The target is Tail terminator, from Reyvirus, and its sequence is MSPTLAKQLATAQAEVARIERLMASDNYPVGTVVVPDLHADQVVIRKVRMVHDMYSFPSVPTSSYPVWVVQWLDFSCKSFPSLAAAMDSEFRGLDFTVIHEPSLEIPF
The binder is an 84-residue minibinder, and its starting sequence is MKEVKELHKKYQIKNLKELRKYVKDVEKLMKEGIVKKLEVEFAPVTDEKYKDRILVDINEYVKDDGKIYRLNSLLLVKKKEENQ

Structure prediction before any mutation:
Amino acid sequence: MSPTLAKQLATAQAEVARIERLMASDNYPVGTVVVPDLHADQVVIRKVRMVHDMYSFPSVPTSSYPVWVVQWLDFSCKSFPSLAAAMDSEFRGLDFTVIHEPSLEIPF
Amino acid sequence: MKEVKELHKKYQIKNLKELRKYVKDVEKLMKEGIVKKLEVEFAPVTDEKYKDRILVDINEYVKDDGKIYRLNSLLLVKKKEENQ
Repeated sequence: MSPTLAKQLATAQAEVARIERLMASDNYPVGTVVVPDLHADQVVIRKVRMVHDMYSFPSVPTSSYPVWVVQWLDFSCKSFPSLAAAMDSEFRGLDFTVIHEPSLEIPF
Repeated sequence: MKEVKELHKKYQIKNLKELRKYVKDVEKLMKEGIVKKLEVEFAPVTDEKYKDRILVDINEYVKDDGKIYRLNSLLLVKKKEENQ
């Protein structure tokens, strides 16, 4: 296999692994915190089951299903149904690192 | 509510030293009745790449226009101070 083809294969394998990790992230418990592999000083991404009072900031819609919230330092946020959706929207092509794993939590 | 957002911009809570300065100024806003409650919680970081950091979950409850608003920030801050 040529050196160029070997590099292309390795790149493709890394991309598959990244996508597989994103698909597996659906199983992370509520309270999991991740950061994108770049910009970790500027943003966190948290899996939440949001029960907001009506006057919270950032304001994330109440959902009966857990969501992923991308939360920036200026109190802005965006919510997504999956970590894959969040990463594709805000951090396309980047991988992520789990930085906090909650204890087992009972959903309410 | 503007007052708390301005303090966040002013301090850029990047480490525990800046967090302490931020909290001190929020306490002034609490004495003025602008901030009704301040909650600060810490959570450990589980990854070796970020072991010099700690998660800080901050909630400020602010009275504005007759209503109480909750401001939340989740920050990945450095444990060690950069300026001594």
The structures are models, and each effect on binding is likewise a computed prediction, taken from how a structure prediction model judged the interface; nothing here was measured.

The first variant, R70M/S73A, changed two residues on the binder's third strand, with the starting design as the template. R70 came only marginally near the target's H52, while S73 lay against the target's F75. The predicted effect was neutral, so the template was unchanged. M70 found no stable partner, and A73 kept the contact with F75. Elsewhere, the binder's Y50 lost its contact with the target's T97. Exchanging a charged side chain for an apolar one at 70 brought no new contact, which may be why there was no net gain.

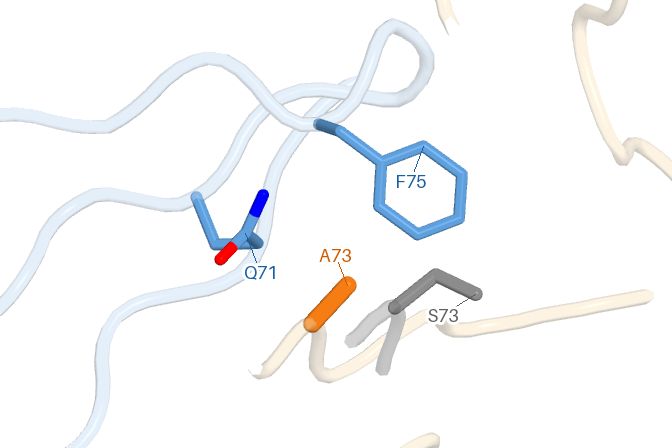
S73A from the R70M/S73A variant, with the old side chain in gray, the new one in orange and the target's Q71 and F75 in blue. Throughout, dashed lines are the polar contacts of just the one model drawn; only those that persist from model to model count as bonds in the text.

Next came H8S, on the binder's first helix, where H8 rested on the target's F75. This replacement was predicted to be harmless but no improvement, and the template stayed as it was. S8 still touched F75, and the binder's L75 gained a contact with the same phenylalanine, while Y50 again lost T97. Serine is much smaller than histidine, so the neighboring contact from L75 may have made up for the lost bulk.

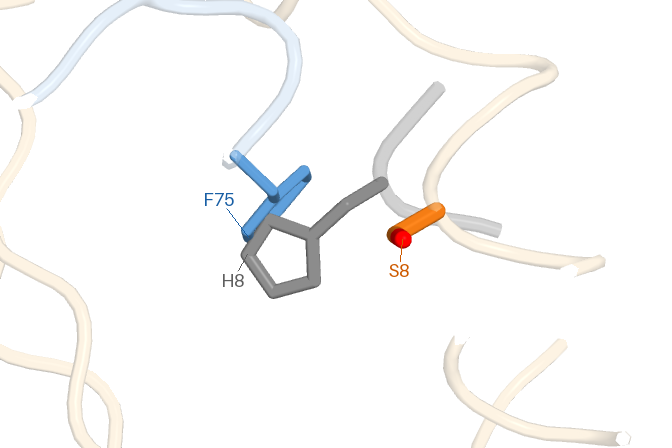
H8S, with the target's F75 and the old binder laid onto the new pose.

The same helix position then received a tyrosine, H8Y, again in place of a histidine resting on the target's F75. The replacement was predicted to be deleterious and was dropped. Y8 still met F75, so the listed contacts do not explain the loss. One possibility is that the larger ring fitted less comfortably there.

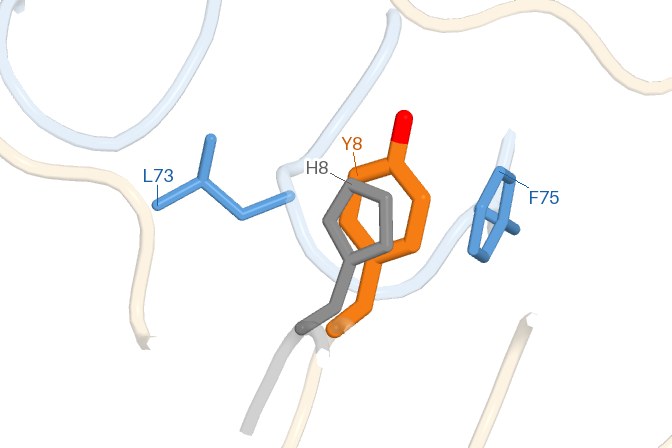
H8Y, with the target's L73 and F75.

The variant A43Y/L76R altered two strands of the binder. A43, on the first, only grazed the target's H100; L76, on the third, made an apolar contact with the target's I99. The predicted effect was negative, and neither replacement was kept. This came despite several new interactions: Y43 lay against H100, while the side chain of R76 hydrogen-bonded to the backbone of the target's A40, formed a salt bridge with D41 and touched A40 and V44. The contact between residue 76 and I99 was gone, and a charged side chain in place of an apolar one may have cost more than it returned, though the two replacements were not separated.

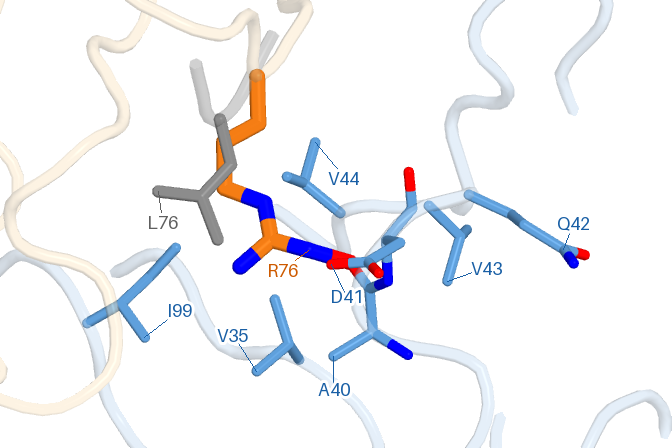
L76R from the A43Y/L76R variant, with the target's V35, A40, D41, Q42, V43, V44 and I99.

S73A was then made alone on the starting design, without the R70M that had accompanied it before. S73 lay against the target's F75. The replacement was predicted to be beneficial, and the design carrying A73 became the template. A73 kept the F75 contact, and Y50 lost T97 here too. Alanine is small and has no hydroxyl group, which probably suits a position facing an aromatic ring. Since the pair with R70M had been neutral, M70 may have offset this benefit.

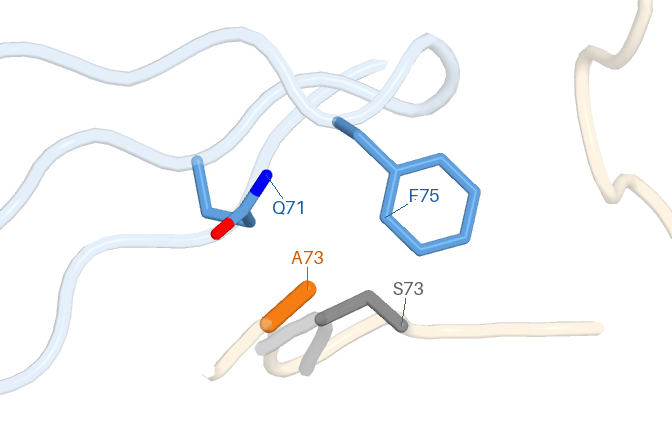
S73A as a single replacement, with the target's Q71 and F75.

On the A73 template, I13V changed a loop residue whose side chain touched the target's F75. The predicted effect was neutral, and I13 was retained. V13 kept F75 and added a backbone-to-backbone hydrogen bond with the target's L73, while the binder's L75 gained contact with F75. Valine is slightly smaller than isoleucine but just as apolar, which fits the small consequence.

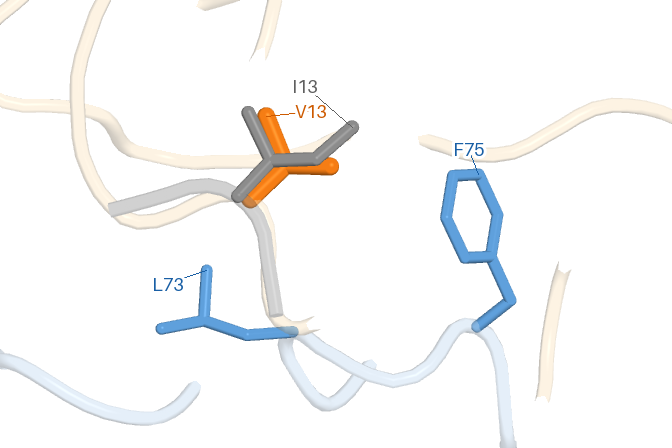
I13V, with the target's L73 and F75.

R53E/L74Y combined two replacements on neighboring strands. R53, on the second strand, contacted the target's D41; L74, on the third, sat among the target's V33, V44 and R46. The variant was predicted to be strongly deleterious, and the template did not change. The model gave no reliable placement for either new side chain, so their contacts cannot be read. Glutamate would bring a negative charge toward the acidic D41, and tyrosine would bring a hydroxyl group into a largely apolar setting; either could have contributed.

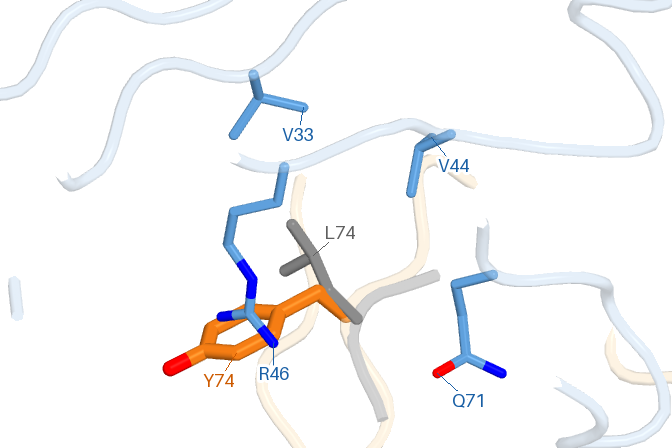
L74Y from the R53E/L74Y variant, laid onto the earlier design's pose, with the target's V33, V44, R46 and Q71.

The variant A73S/K79L put serine back at position 73, where alanine touched the target's F75, and replaced K79, a loop residue with no stable target contact. It was predicted to be strongly harmful, and A73 and K79 were both kept. S73 still reached F75 and L79 touched nothing, but the binder's I58 lost F75 and its L75 lost the target's Q71. The return of the polar hydroxyl is consistent with the direction of the change, but its size is not explained, and a share from L79 cannot be excluded.

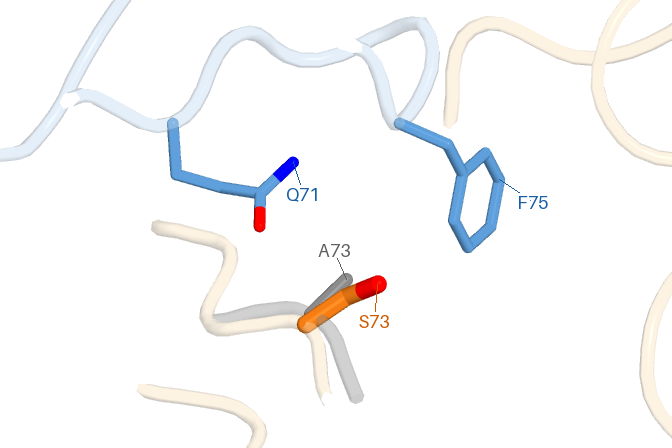
A73S from the A73S/K79L variant, with the target's Q71 and F75.

N72Y addressed a third-strand asparagine that hydrogen-bonded to the target's R46. The replacement was predicted to be harmful, so N72 remained. Y72 made only marginal approaches to the target's R46, V69, Q71, F75 and C77, and the hydrogen bond was gone. The binder's I13 also lost F75, and its L75 lost Q71. The likeliest reason is the loss of a compact polar partner for R46.

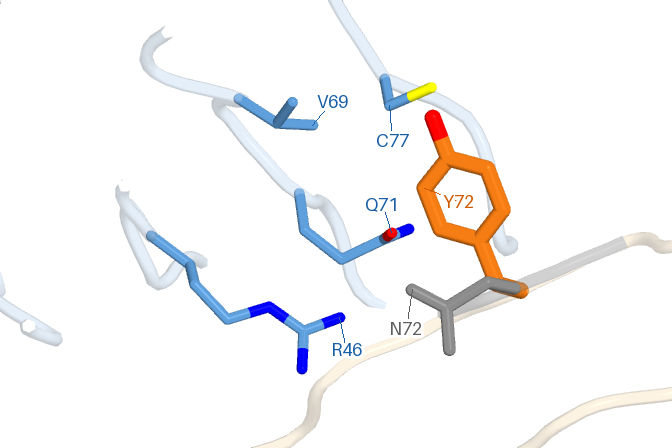
N72Y, with the target's R46, V69, Q71 and C77.

Y11R replaced a loop tyrosine that hovered at the edge of contact with the target's L73 and D74. It was predicted to be neutral, and Y11 stayed in the template. R11 had no stable contact. Around it, the binder's K14 gained L73, D47 gained I99 and E60 gained F75, while I13 lost F75, R53 lost D41 and L75 lost Q71. A side chain that makes little contact before or after the change would be expected to matter little.

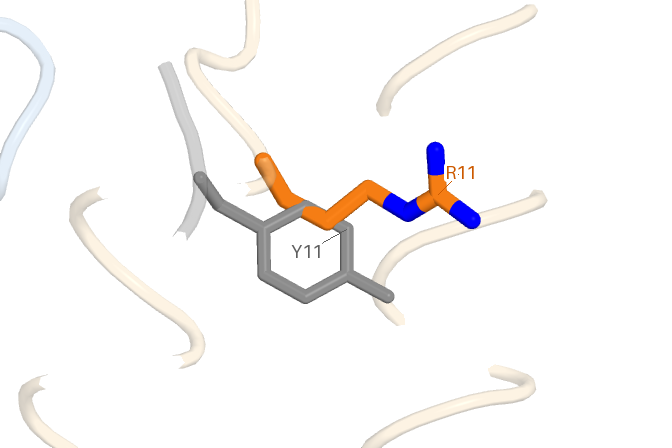
Y11R, with no target residue close enough to be drawn.

Q12E/A73L paired a loop replacement with one on the third strand. Q12 touched the target's D74, and A73 touched its F75. The predicted effect was strongly negative, and the template was left alone. E12 now met the target's L73, and the binder's new leucine at 73 still met F75, but I58 lost F75 and L75 lost Q71. The added bulk at 73 may have disturbed its surroundings, but the effect of E12 was not separated from it.

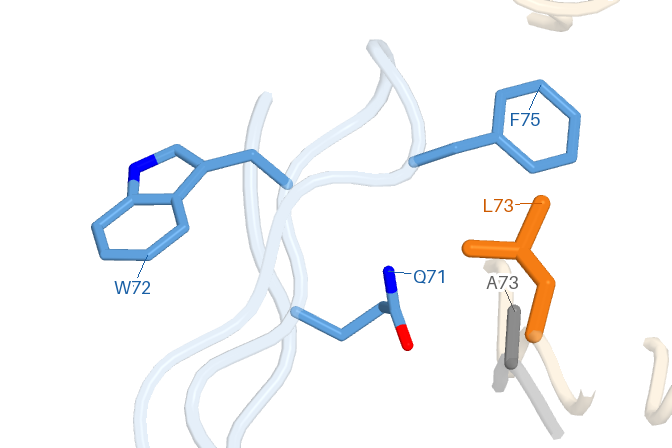
A73L from the Q12E/A73L variant, with the target's Q71, W72 and F75.

N72Q/L74F changed two nearby positions on the third strand. N72 hydrogen-bonded to the target's R46, and L74 contacted V33, V44 and R46. Together the replacements were predicted to be deleterious, and neither was carried forward. Q72 kept its hydrogen bond to R46, while F74 kept V33 and R46 but lost V44. The binder's I13 gained a backbone-to-backbone hydrogen bond with the target's L73, but D57 lost its salt bridge with R46. Losing that pairing of opposite charges is a plausible cost, whichever replacement brought it about.

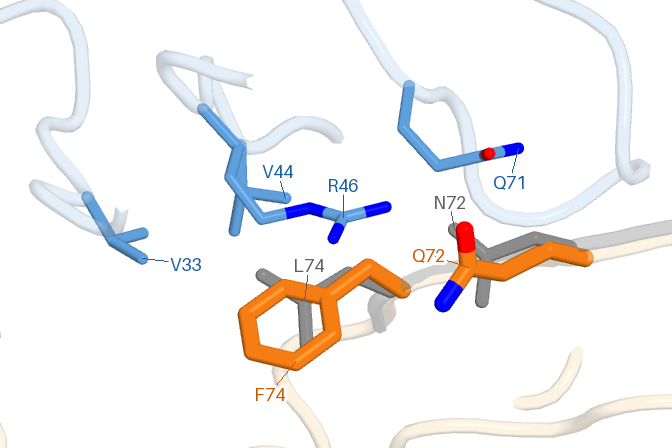
N72Q and L74F, with the target's V33, V44, R46 and Q71.

H8Y was tried again, now with A73 in the template. H8 still rested on the target's F75. The replacement was again predicted to be harmful, and H8 was kept. Y8 touched both L73 and F75 of the target, and the binder's L55 gained I99, but I13 and Y22 each lost F75, and R53 lost D41. As in the earlier background, the larger ring may have been a poor fit, here perhaps at the expense of its neighbors.

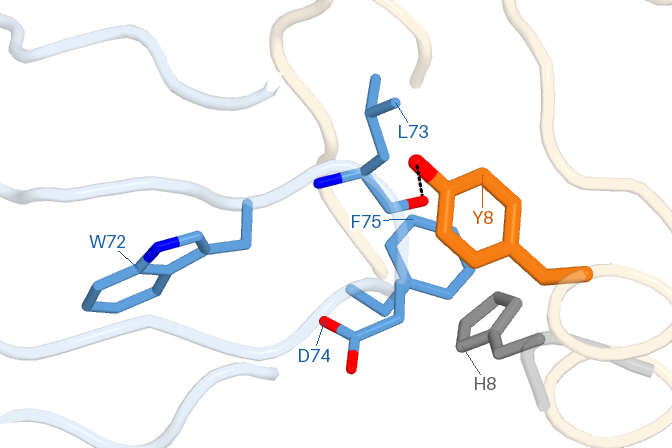
H8Y on the A73 template, with the target's W72, L73, D74 and F75.

N72L/A73L placed two leucines side by side on the third strand, replacing the asparagine bonded to the target's R46 and the alanine facing its F75. The pair was predicted to be deleterious, and the template held. L72 only skimmed the target's Q71, and the binder's L73 kept F75. K14 gained the target's L73 and D47 gained I99, while R53 lost D41, I58 lost F75 and L75 lost Q71. Leucine's side chain cannot hydrogen-bond to R46, a likely part of the cost, though the change at 73 may also have contributed.

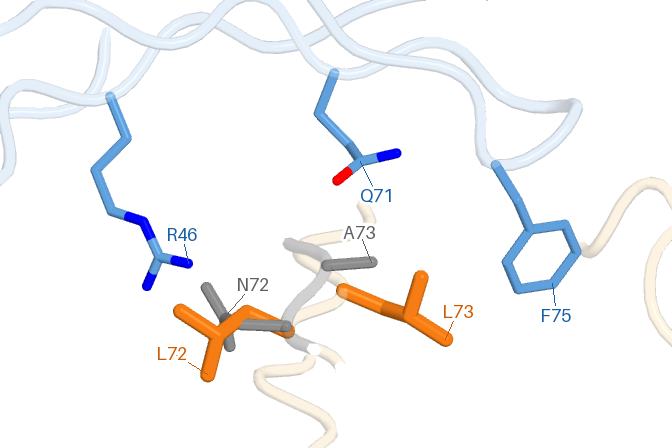
N72L and A73L, with the target's R46, Q71 and F75.

Y11E/L75M joined a loop replacement to one on the third strand. Y11 was at the margin of contact with the target's L73 and D74, and L75 touched Q71 and L73. The pair was predicted to be beneficial, and both replacements entered the template alongside A73. E11 had no stable contact, whereas M75 met the target's L73 and F75. The binder's H8 gained D74, and Q12 and K14 each gained L73; I13 and Y22 lost F75, and R53 lost D41. Methionine is apolar and flexible, which may suit this patch, but the benefit cannot be assigned to it alone.

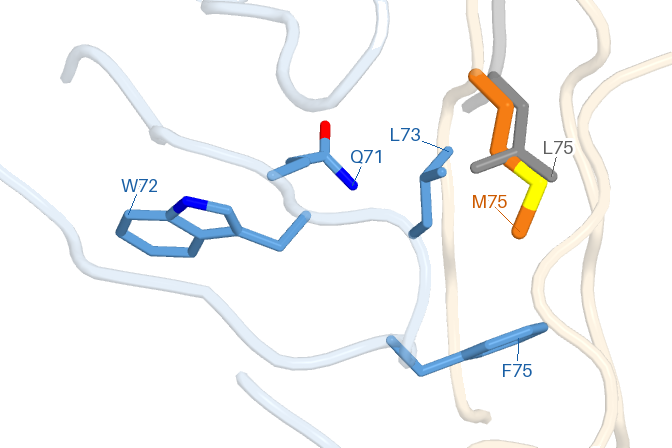
L75M from the Y11E/L75M variant, with the target's Q71, W72, L73 and F75.

A43S was made on this updated template, at a first-strand position where A43 barely reached the target's H100. It was predicted to be strongly deleterious, and alanine was retained. S43 was just as marginal to H100. The binder's Y22 gained F75 and T46 gained a contact with I99, but H8 lost both D74 and F75, and K14 lost L73. Nothing at position 43 itself explains so large an effect; the lost contacts elsewhere may be part of it.

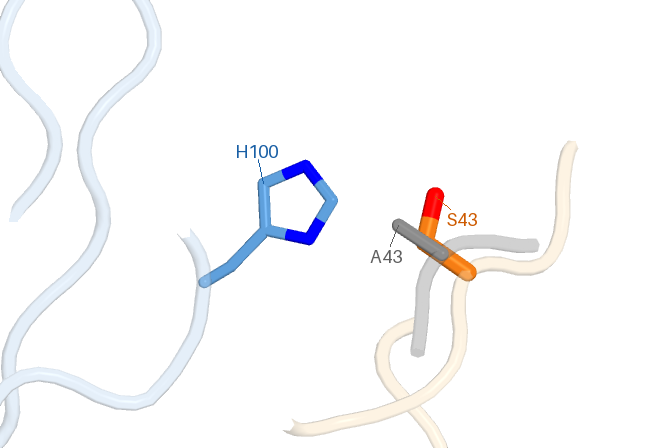
A43S, with the target's H100.

The overall best was therefore the starting design with Y11E, S73A and L75M, predicted to be a large improvement over the start. Its sequence is MKEVKELHKKEQIKNLKELRKYVKDVEKLMKEGIVKKLEVEFAPVTDEKYKDRILVDINEYVKDDGKIYRLNALMLVKKKEENQ

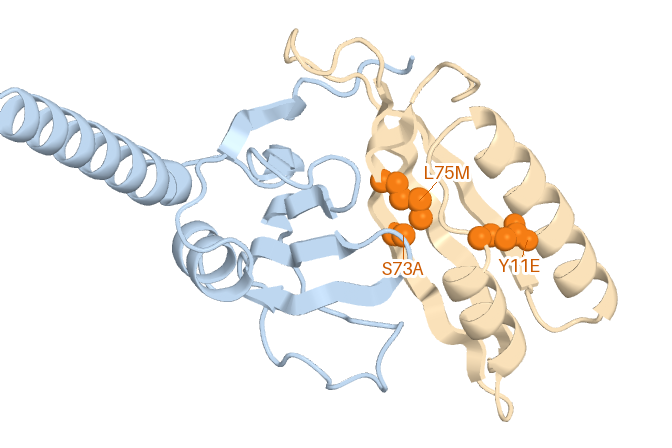
The whole final complex, with the target in pale blue, the binder in pale orange and the side chains that differ from the start as orange spheres.

The predictions favor a binder that meets the target in three ways. Around the target's F75 and L73, they favor a small apolar side chain at binder position 73: alanine did better than serine, and both variants with leucine there did worse, though each carried a second replacement. Methionine at 75 is promising but was tested only with Y11E. Position 8 tolerated histidine or serine but not tyrosine in either background, and 13 accepted isoleucine or valine.

At the target's R46, the model favors a compact polar residue at 72, where asparagine can hydrogen-bond, and an acid at 57 for the salt bridge. Tyrosine at 72 was harmful, and leucine and glutamine did poorly in pairs. Keeping L74 against V33, V44 and R46 is also the safer choice, since both variants that replaced it lost ground, again in pairs.

Along the target's edge at I99 and H100, the final model relies on backbone hydrogen bonds from P44 and T46, a further one from the T46 side chain, and contacts from Y50, L55 and L76. Most of these were never varied, so their importance is inferred from the contacts. L76 is best left apolar, given the poor result for the pair containing arginine, and A43 is best left alone, even though its own contacts do not show why. The broader caution is that extra contacts did not reliably bring a better prediction: bulk near F75, lost polar partners at R46 and charge in place of an apolar contact at I99 are the changes to avoid.